# Fitting a minibinder to a Yarrowia protein prenyltransferase

A phenylalanine stood out on the target, a protein prenyltransferase from Yarrowia. Side chains from three helices of the 78-residue starting binder gathered around its ring. Every structure and outcome described here was computed, and none was measured.

Target sequence: MELVEKLSEALMTADSVEIGPAQLQVEDLPEHLDRNDAFSPFILVKDADNDGDVVETVYVGKGDLYKATAVAQKTFRQTIDTSPVSKQMLHISNVLLLGAYEHHSATNVRHKLVEQGILSPEAELRFLGLLLTSKKLPKQTKSPTLWHYRRSLVKSVSRDVFTSRPLFRAPGLLQLDEINRGLETPYYDFSGLGPFLEHEFEVILRSAAAHKHNYYAWGYARWLTEHEIKGDKAELRKLLSMTLWWICMSPPDTSSWSFFTYLALKLDDGDRKTILESLKVAQDRFRGRESFYVCLRTLLTSVSEQVAQDWLDSLNESHYDLDEKMGPAAPGTFLELMHTKEKTDVALQKQALNFYYRKEPVVGS

Starting binder: GIEEFLKKYQKEDLSDEEIKEIQRGLRKDFKEIAKRASGFSLEEKREVARRVKWVLADYLWNPRAVRIVMKMFLGLVF

Predicted structure:
Amino acid sequence: MELVEKLSEALMTADSVEIGPAQLQVEDLPEHLDRNDAFSPFILVKDADNDGDVVETVYVGKGDLYKATAVAQKTFRQTIDTSPVSKQMLHISNVLLLGAYEHHSATNVRHKLVEQGILSPEAELRFLGLLLTSKKLPKQTKSPTLWHYRRSLVKSVSRDVFTSRPLFRAPGLLQLDEINRGLETPYYDFSGLGPFLEHEFEVILRSAAAHKHNYYAWGYARWLTEHEIKGDKAELRKLLSMTLWWICMSPPDTSSWSFFTYLALKLDDGDRKTILESLKVAQDRFRGRESFYVCLRTLLTSVSEQVAQDWLDSLNESHYDLDEKMGPAAPGTFLELMHTKEKTDVALQKQALNFYYRKEPVVGS
Amino acid sequence: GIEEFLKKYQKEDLSDEEIKEIQRGLRKDFKEIAKRASGFSLEEKREVARRVKWVLADYLWNPRAVRIVMKMFLGLVF
């Protein structure tokens, strides 16, 4: 129990968690940073993020994590029968949510701790954010149990809880100037979302950036939009703008395009026309991405025939057949990759938009 | 091949030495592309560069690496 309590208290103190090797060594910790070893063997390290804000990270060796989790599992069964609403159960369940995958009973008990005032909703949202945004916890970031639990908490929380900066910043988002160099940039405006939506979408975006193909994070985004925005067009436009910004700055992510499309379909025809113009500006960023062309097809079928045709006329301008001018590529070369990606992009575009071009054959017809 | 080579560096954090390794591994291919594009118009060369960047961005998730590697390619073409 001493190990469980130390890990639990370190987790409640930290902004983020890092899982190290089986035995954590001094060499595994960042050099030249403030260290706090009050919770040894779990070490807290303070650092500045990209904005200069102090971020405290707890470093947890896998061996000590496994030991603490084993003790927490054994003790959980005894404690749920005798003291299910207690500080001891808080510590046990903190460790179980970190060390065990999809622990439904621990999640249910924590919801009772919140309901009975032992655990504040703000503290619980912070703790879930720590787990859901960790680059080292792929099972937690994609946990349907933890994302479902977050829905329950948000339904019972006053928006006044979100009166300050978010508990987590979106780490590792690409810098705008490095990504936008040499490409046209669509206009983004997502200021004024308010602290609640800013906080929740920072968690969503950080979770999606931490581990690829995070279907559950974007599923939560869709649910949150339905539950909290309820058709407010001003908020929907801001979220759509933020989502496009994230897509432009991030590696390929099919779920983010699905969410972008969802937002666009909740808006009116004038909005969708404006969205299509933004996509035209940004289209070179999305070459070879099937999800972009699927989104485009959906949007084009959702607007008037004239708007769709005007947009498609702008797309049909061919610049060059550089593959032919460059000549054939030897296998395994960079030039072969260029030719393959160009052919793939053309094929995806034609396949997605084929019923607008009924008289034109798609590749191989 | 080059695709397998690029996948070795498909991570968010890359050291300066790893970026130099990528530059060294791509130099021969980039020189060949630059040679084939040497007679192209300015606009055609810009399109070649755009396509090179597109391939790099799909494989290299580190934006700084894409920028540094592209600077090397642009120096060969322009």

That residue was the target's Phe334, which lay beside a charged patch including Asp284, Arg287, Arg289, Glu342 and Asp345. In each round, a script edited the best design so far, called the template, and the variant was compared with it.

## Round 1: E21K and W61P

The binder's Glu21, in helix 2, had no lasting contact with the target, while Trp61, in a loop, rested against the target's Lys212. The calculation showed no real preference, and the template stayed. Neither new residue held on to the target, suggesting that the tryptophan's contact was dispensable.

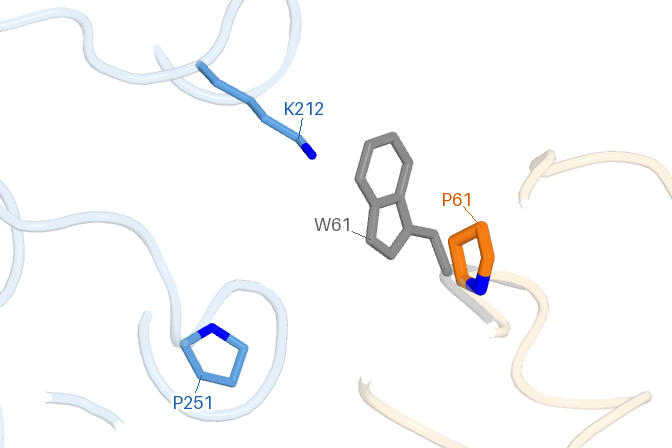
W61P near the target's Lys212 and Pro251, with the old side chain gray, the new one orange and target residues blue. Throughout, dashed lines are the polar contacts of just the one model drawn; the description keeps to bonds found in a majority of the models.

## Round 2: W54R and A57E

In binder helix 3, Trp54 lay against the target's Arg287, Gly288, Lys341, Glu342 and Asp345 and hydrogen-bonded to the Arg287 backbone. Ala57 made no regular contact.

The pair was favored by the calculation and entered the template. Arg54 formed salt bridges with the target's Glu342 and Asp345 and hydrogen-bonded to the Asp284 backbone, though it sat near the like-charged Arg287. Glu57 met the target's Pro251 and Pro252 and paired with Arg289. Matching charges probably suited this polar patch better than a large ring did.

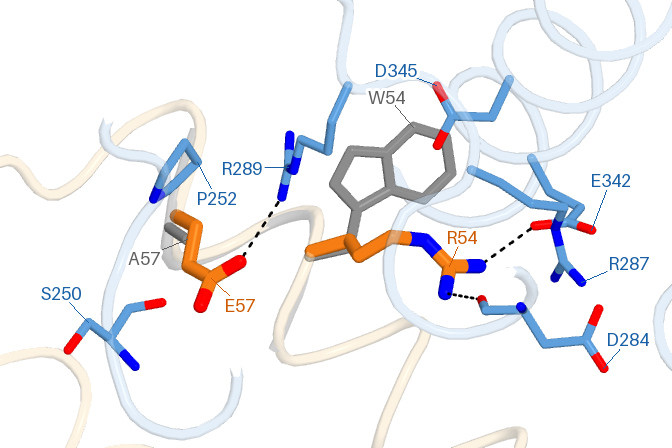
W54R and A57E among the target's Pro252, Asp284, Arg287, Arg289, Glu342 and Asp345, with the old binder laid onto the new pose.

## Round 3: I2Y, E57A and P63N

Ile2, in binder helix 1, touched the target's Gly332, Thr333 and Phe334 and shared a backbone hydrogen bond with Gly332. Glu57 paired with the target's Arg289, and Pro63, in helix 4, touched its Pro251.

The variant came out about level, leaving the template unchanged. Tyr2 lost the Gly332 bond and Ala57 the salt bridge, while Asn63 gained a hydrogen bond to the target's Ala209 backbone. This hinted that Arg54 mattered more than Glu57 in round 2, although gains here could have masked losses.

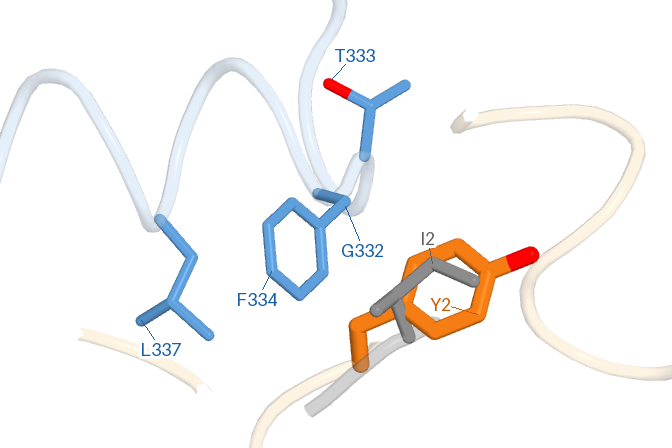
I2Y beside the target's Gly332, Thr333, Phe334 and Leu337.

## Round 4: I33V and R36Q

In binder helix 2, Ile33 sat against the target's Met326, Phe334 and Leu335, and Arg36 hydrogen-bonded to the backbone of Met326 and Pro328. The calculation was indifferent to these edits, so neither was kept. Val33 retained only Leu335, while Gln36 bonded to the target's Gly327 backbone. This stretch apparently tolerated shorter side chains of similar polarity.

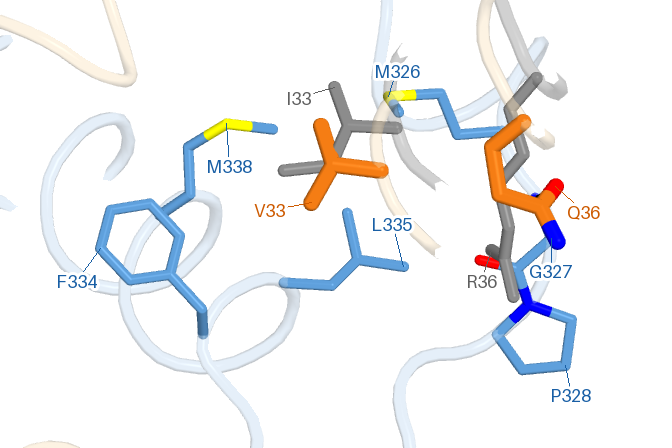
I33V and R36Q near the target's Met326, Gly327, Pro328, Phe334 and Leu335.

## Round 5: I33W, V52F and V55D

The binder's Ile33, Val52 and Val55 all touched the target's Phe334, and Val55 also reached Leu337, Met338 and Lys341. The calculation strongly disfavored the variant, which was discarded. It could not be placed reliably on the target, so its contacts were unknown. Two bulky rings may have crowded the site, and an aspartate would be costly to bury among hydrophobic groups, but no edit could be blamed individually.

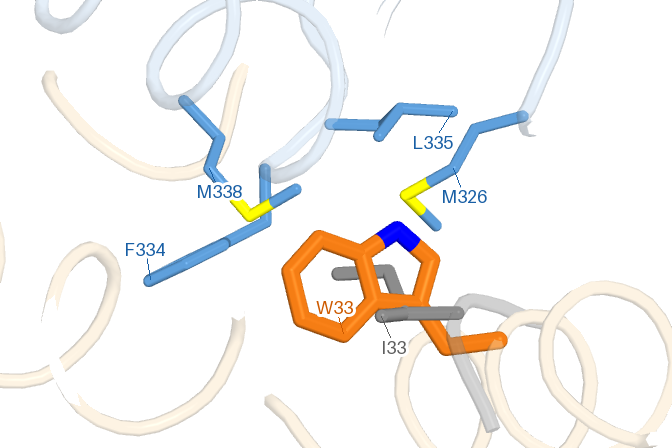
I33W near the target's Met326, Phe334, Leu335 and Met338, with the variant laid onto the earlier design's pose.

## Round 6: I2A, K53M and K71E

The binder's Ile2 lay against the target's Gly332, Thr333 and Phe334. Lys53, in helix 3, hydrogen-bonded to the target's Cys248 backbone, and Lys71, in helix 4, had no stable partner.

Favored by the calculation, this variant became the template. Ala2 preserved the backbone bond to Gly332, which needs no large side chain. Met53 settled against the target's Leu176, Ile179 and Arg285, while Glu71 only grazed its Gln175. Methionine's flexible, nonpolar chain plausibly suited that surface better than lysine, though a new salt bridge from the binder's Arg46 to the target's Glu178 may also have helped.

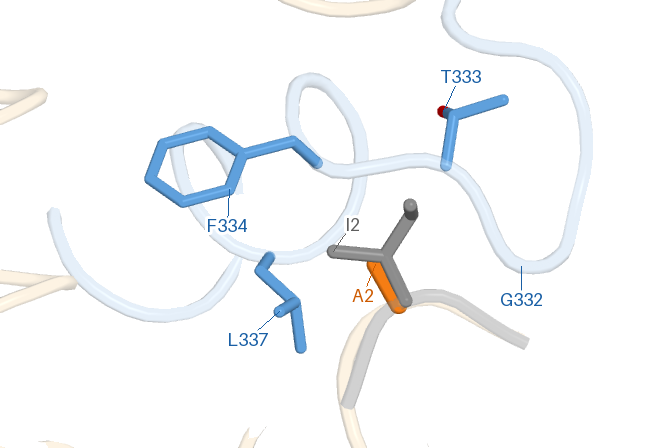
I2A beside the target's Gly332, Thr333, Phe334 and Leu337.

## Round 7: N62D and M70A

The binder's Asn62, in a loop, had no persistent target contact, and Met70, in helix 4, only brushed the target's Leu176 and Ile179. The calculation favored the edits, and both were carried forward.

Their own contacts were essentially unchanged and did not explain the result. Elsewhere, the binder's Asp13 paired with the target's Lys136, and its Ile33 and Val52 reached the target's Met338, so the binder may have seated itself a little differently.

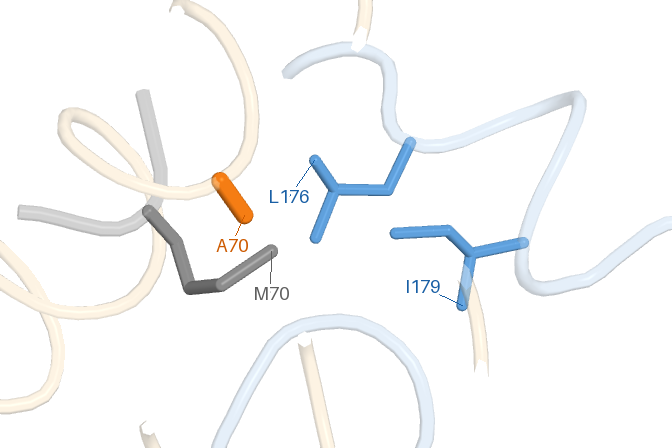
M70A near the target's Leu176 and Ile179.

## Round 8: E44F and R50H

In binder helix 3, Glu44 touched the target's Tyr320 and Leu322 and formed a salt bridge with Lys325. Arg50 lay against the target's Ile179 and Asp284.

This pair was disfavored and dropped. Phe44 reached the target's Met326 but gave up the salt bridge, while the binder's Phe40 lost touch with Leu322 and Met326. His50 hydrogen-bonded to the Ile179 backbone. The new phenylalanine may simply have displaced its neighbor at the cost of a charge pair.

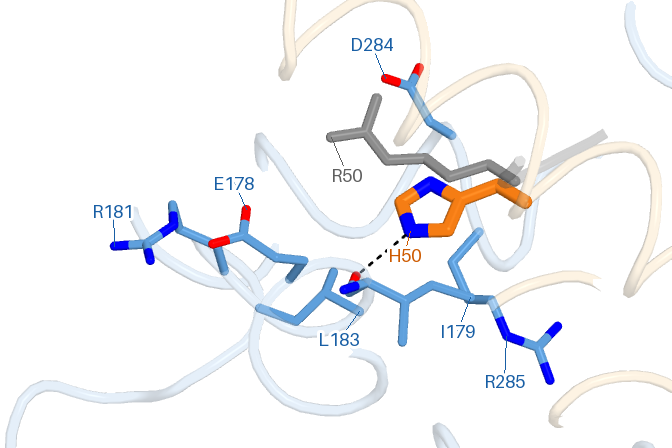
R50H near the target's Ile179, Asp284 and Arg285.

## Round 9: A2V and L26I

The binder's Ala2 and Leu26, the latter in helix 2, both touched the target's Phe334. Conservative as they were, the edits were disfavored by the calculation, and the template stood. Val2 kept alanine's contacts, but Ile26 no longer engaged the target. Isoleucine branches closer to the backbone than leucine does, which may have left it unable to reach the ring.

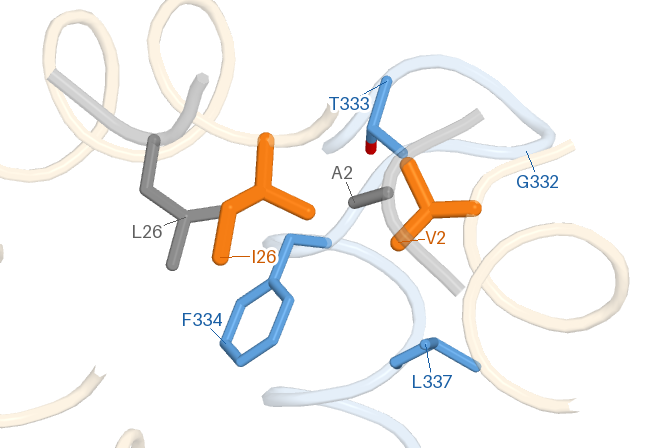
A2V and L26I around the target's Gly332, Thr333, Phe334 and Leu337.

## Round 10: D13E, R54Y and V55F

The binder's Asp13, in a loop, paired with the target's Lys136, and Arg54 with its Glu342 and Asp345. Val55 nestled among the target's Phe334, Leu337, Met338 and Lys341.

The calculation disfavored this set by a wide margin, and it was not kept. Glu13 lost its partner, Tyr54 touched only the target's Arg285, and Phe55 retained valine's neighbors. Losing arginine's salt bridges was a likely cause, though crowding by Phe55 could have contributed.

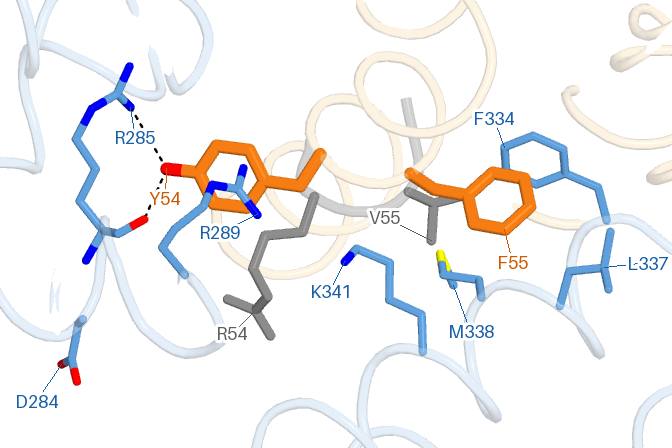
R54Y and V55F among the target's Asp284, Arg285, Arg289, Phe334, Met338 and Lys341.

## Round 11: F40A and R54D

Phe40, in a binder loop, covered the target's Leu322, Lys325 and Met326, while Arg54 bridged its Glu342 and Asp345. The variant was heavily disfavored and set aside. Ala40 fell short of the target, and Asp54 touched only the target's Lys341. Removing hydrophobic cover and putting a negative charge near acidic residues could each have been costly.

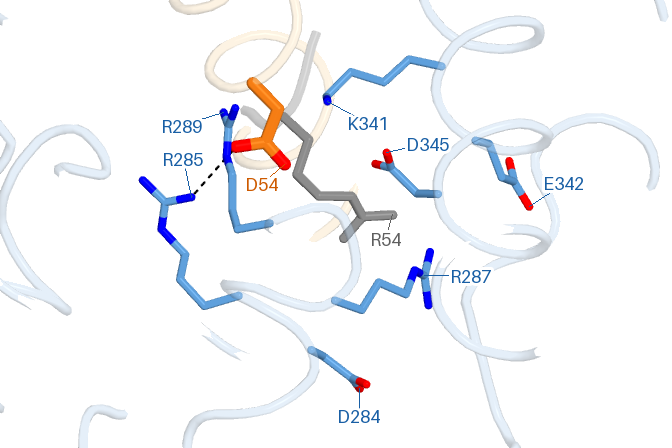
R54D near the target's Asp284, Arg287, Lys341, Glu342 and Asp345.

## Round 12: D13E, L56P and L60H

The binder's Asp13 paired with the target's Lys136, Leu56 in helix 3 touched its Phe334, and the loop residue Leu60 had no regular partner. The calculation disfavored the combination, so the template remained.

Glu13 kept the salt bridge this time, Pro56 still met Phe334, and His60 made a backbone hydrogen bond with the target's Lys212. These contacts offered no clear explanation, but proline lacks the amide hydrogen that helices use and may have strained helix 3.

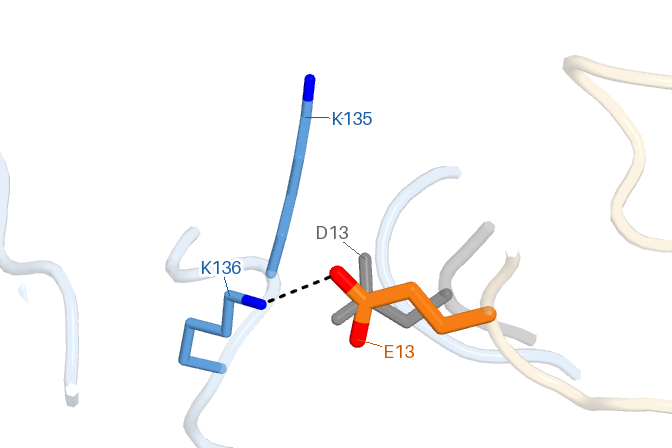
D13E beside the target's Lys135 and Lys136.

## Round 13: M53V and F78K

The binder's Met53 lay against the target's Leu176, Ile179 and Arg285, and the C-terminal Phe78 against its Glu178. Both edits were dropped after the calculation disfavored the pair. Val53 only skimmed Ile179, and Lys78 formed no lasting bridge to Glu178. Position 53 seemed to need length as well as hydrophobicity, although the lost phenylalanine may have shared the blame.

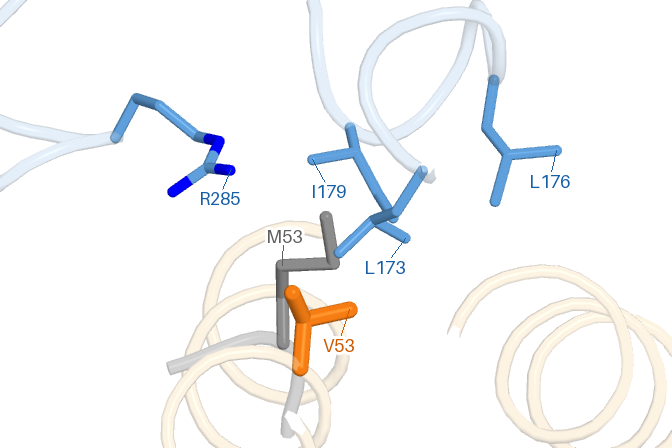
M53V near the target's Leu176, Ile179 and Arg285.

## Round 14: F30M and E43I

Phe30, in binder helix 2, rested on the target's Phe334, while Glu43, in helix 3, had only glancing contact with its Tyr320. This variant was disfavored by the calculation and went no further. Met30 still met Phe334 and Ile43 pressed against Tyr320, but the binder's Leu26 slipped off Phe334. The ring at position 30 may have helped organize that cluster.

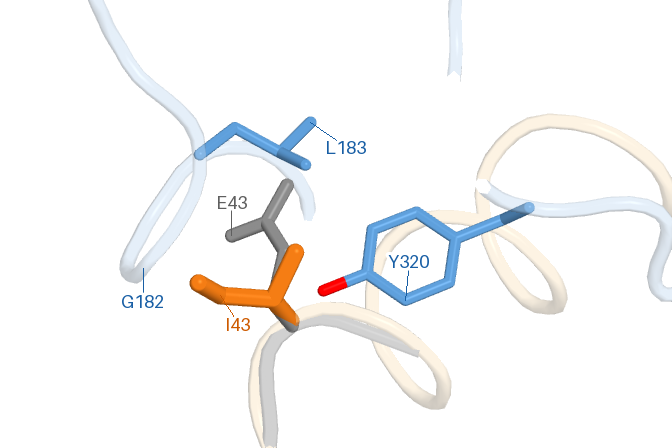
E43I near the target's Gly182, Leu183 and Tyr320, with the old binder laid onto the new pose.

## Round 15: L6I and E47D

Leu6, in binder helix 1, touched the target's Phe334. Glu47, in helix 3, touched its Leu322 and paired with Arg287, despite the nearby acids Asp284 and Glu342. The calculation disfavored the edits, and the template held. Ile6 lost Phe334, echoing round 9, and Asp47 kept Leu322 but lost the salt bridge. Both new side chains probably lacked the reach.

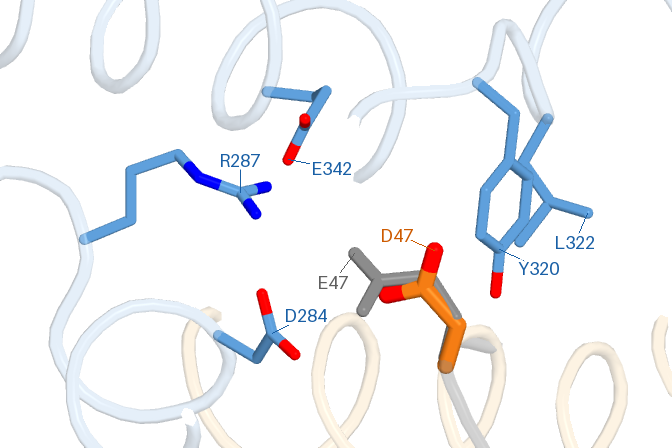
E47D near the target's Asp284, Arg287, Leu322 and Glu342.

## What the target wants

The best design was the round 7 template, carrying I2A, K53M, W54R, A57E, N62D, M70A and K71E. The calculation favored it far above the start and modelled its interface with confidence.

Final binder: GAEEFLKKYQKEDLSDEEIKEIQRGLRKDFKEIAKRASGFSLEEKREVARRVMRVLEDYLWDPRAVRIVAEMFLGLVF

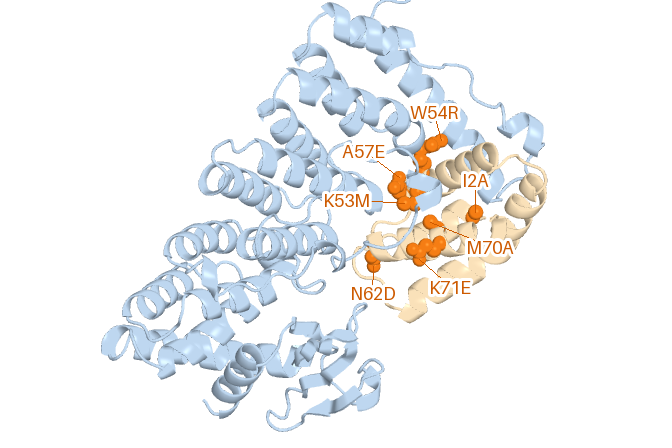
The final complex, with the target pale blue, the binder pale orange and side chains that differ from the start as orange spheres.

Because edits always came in groups, lessons about single positions remained inferences. The predictions favored a fitted hydrophobic cluster around the target's Phe334, built from the binder's Leu6, Leu26, Phe30, Ile33, Val52, Val55 and Leu56, with alanine sufficient at position 2. On either side, they favored the binder's Phe40 over the target's Leu322 and Met326, and a long nonpolar residue at binder position 53 against the target's Leu176 and Ile179.

In the charged patch, they favored arginine at binder position 54, facing the target's Glu342 and Asp345, and glutamates at 44 and 47, reaching its Lys325 and Arg287. Glu57 appeared less essential. The predictions argued against added bulk or charge in the Phe334 cluster, isoleucine in place of its leucines, proline within helix 3, and an aromatic or acidic residue at position 54.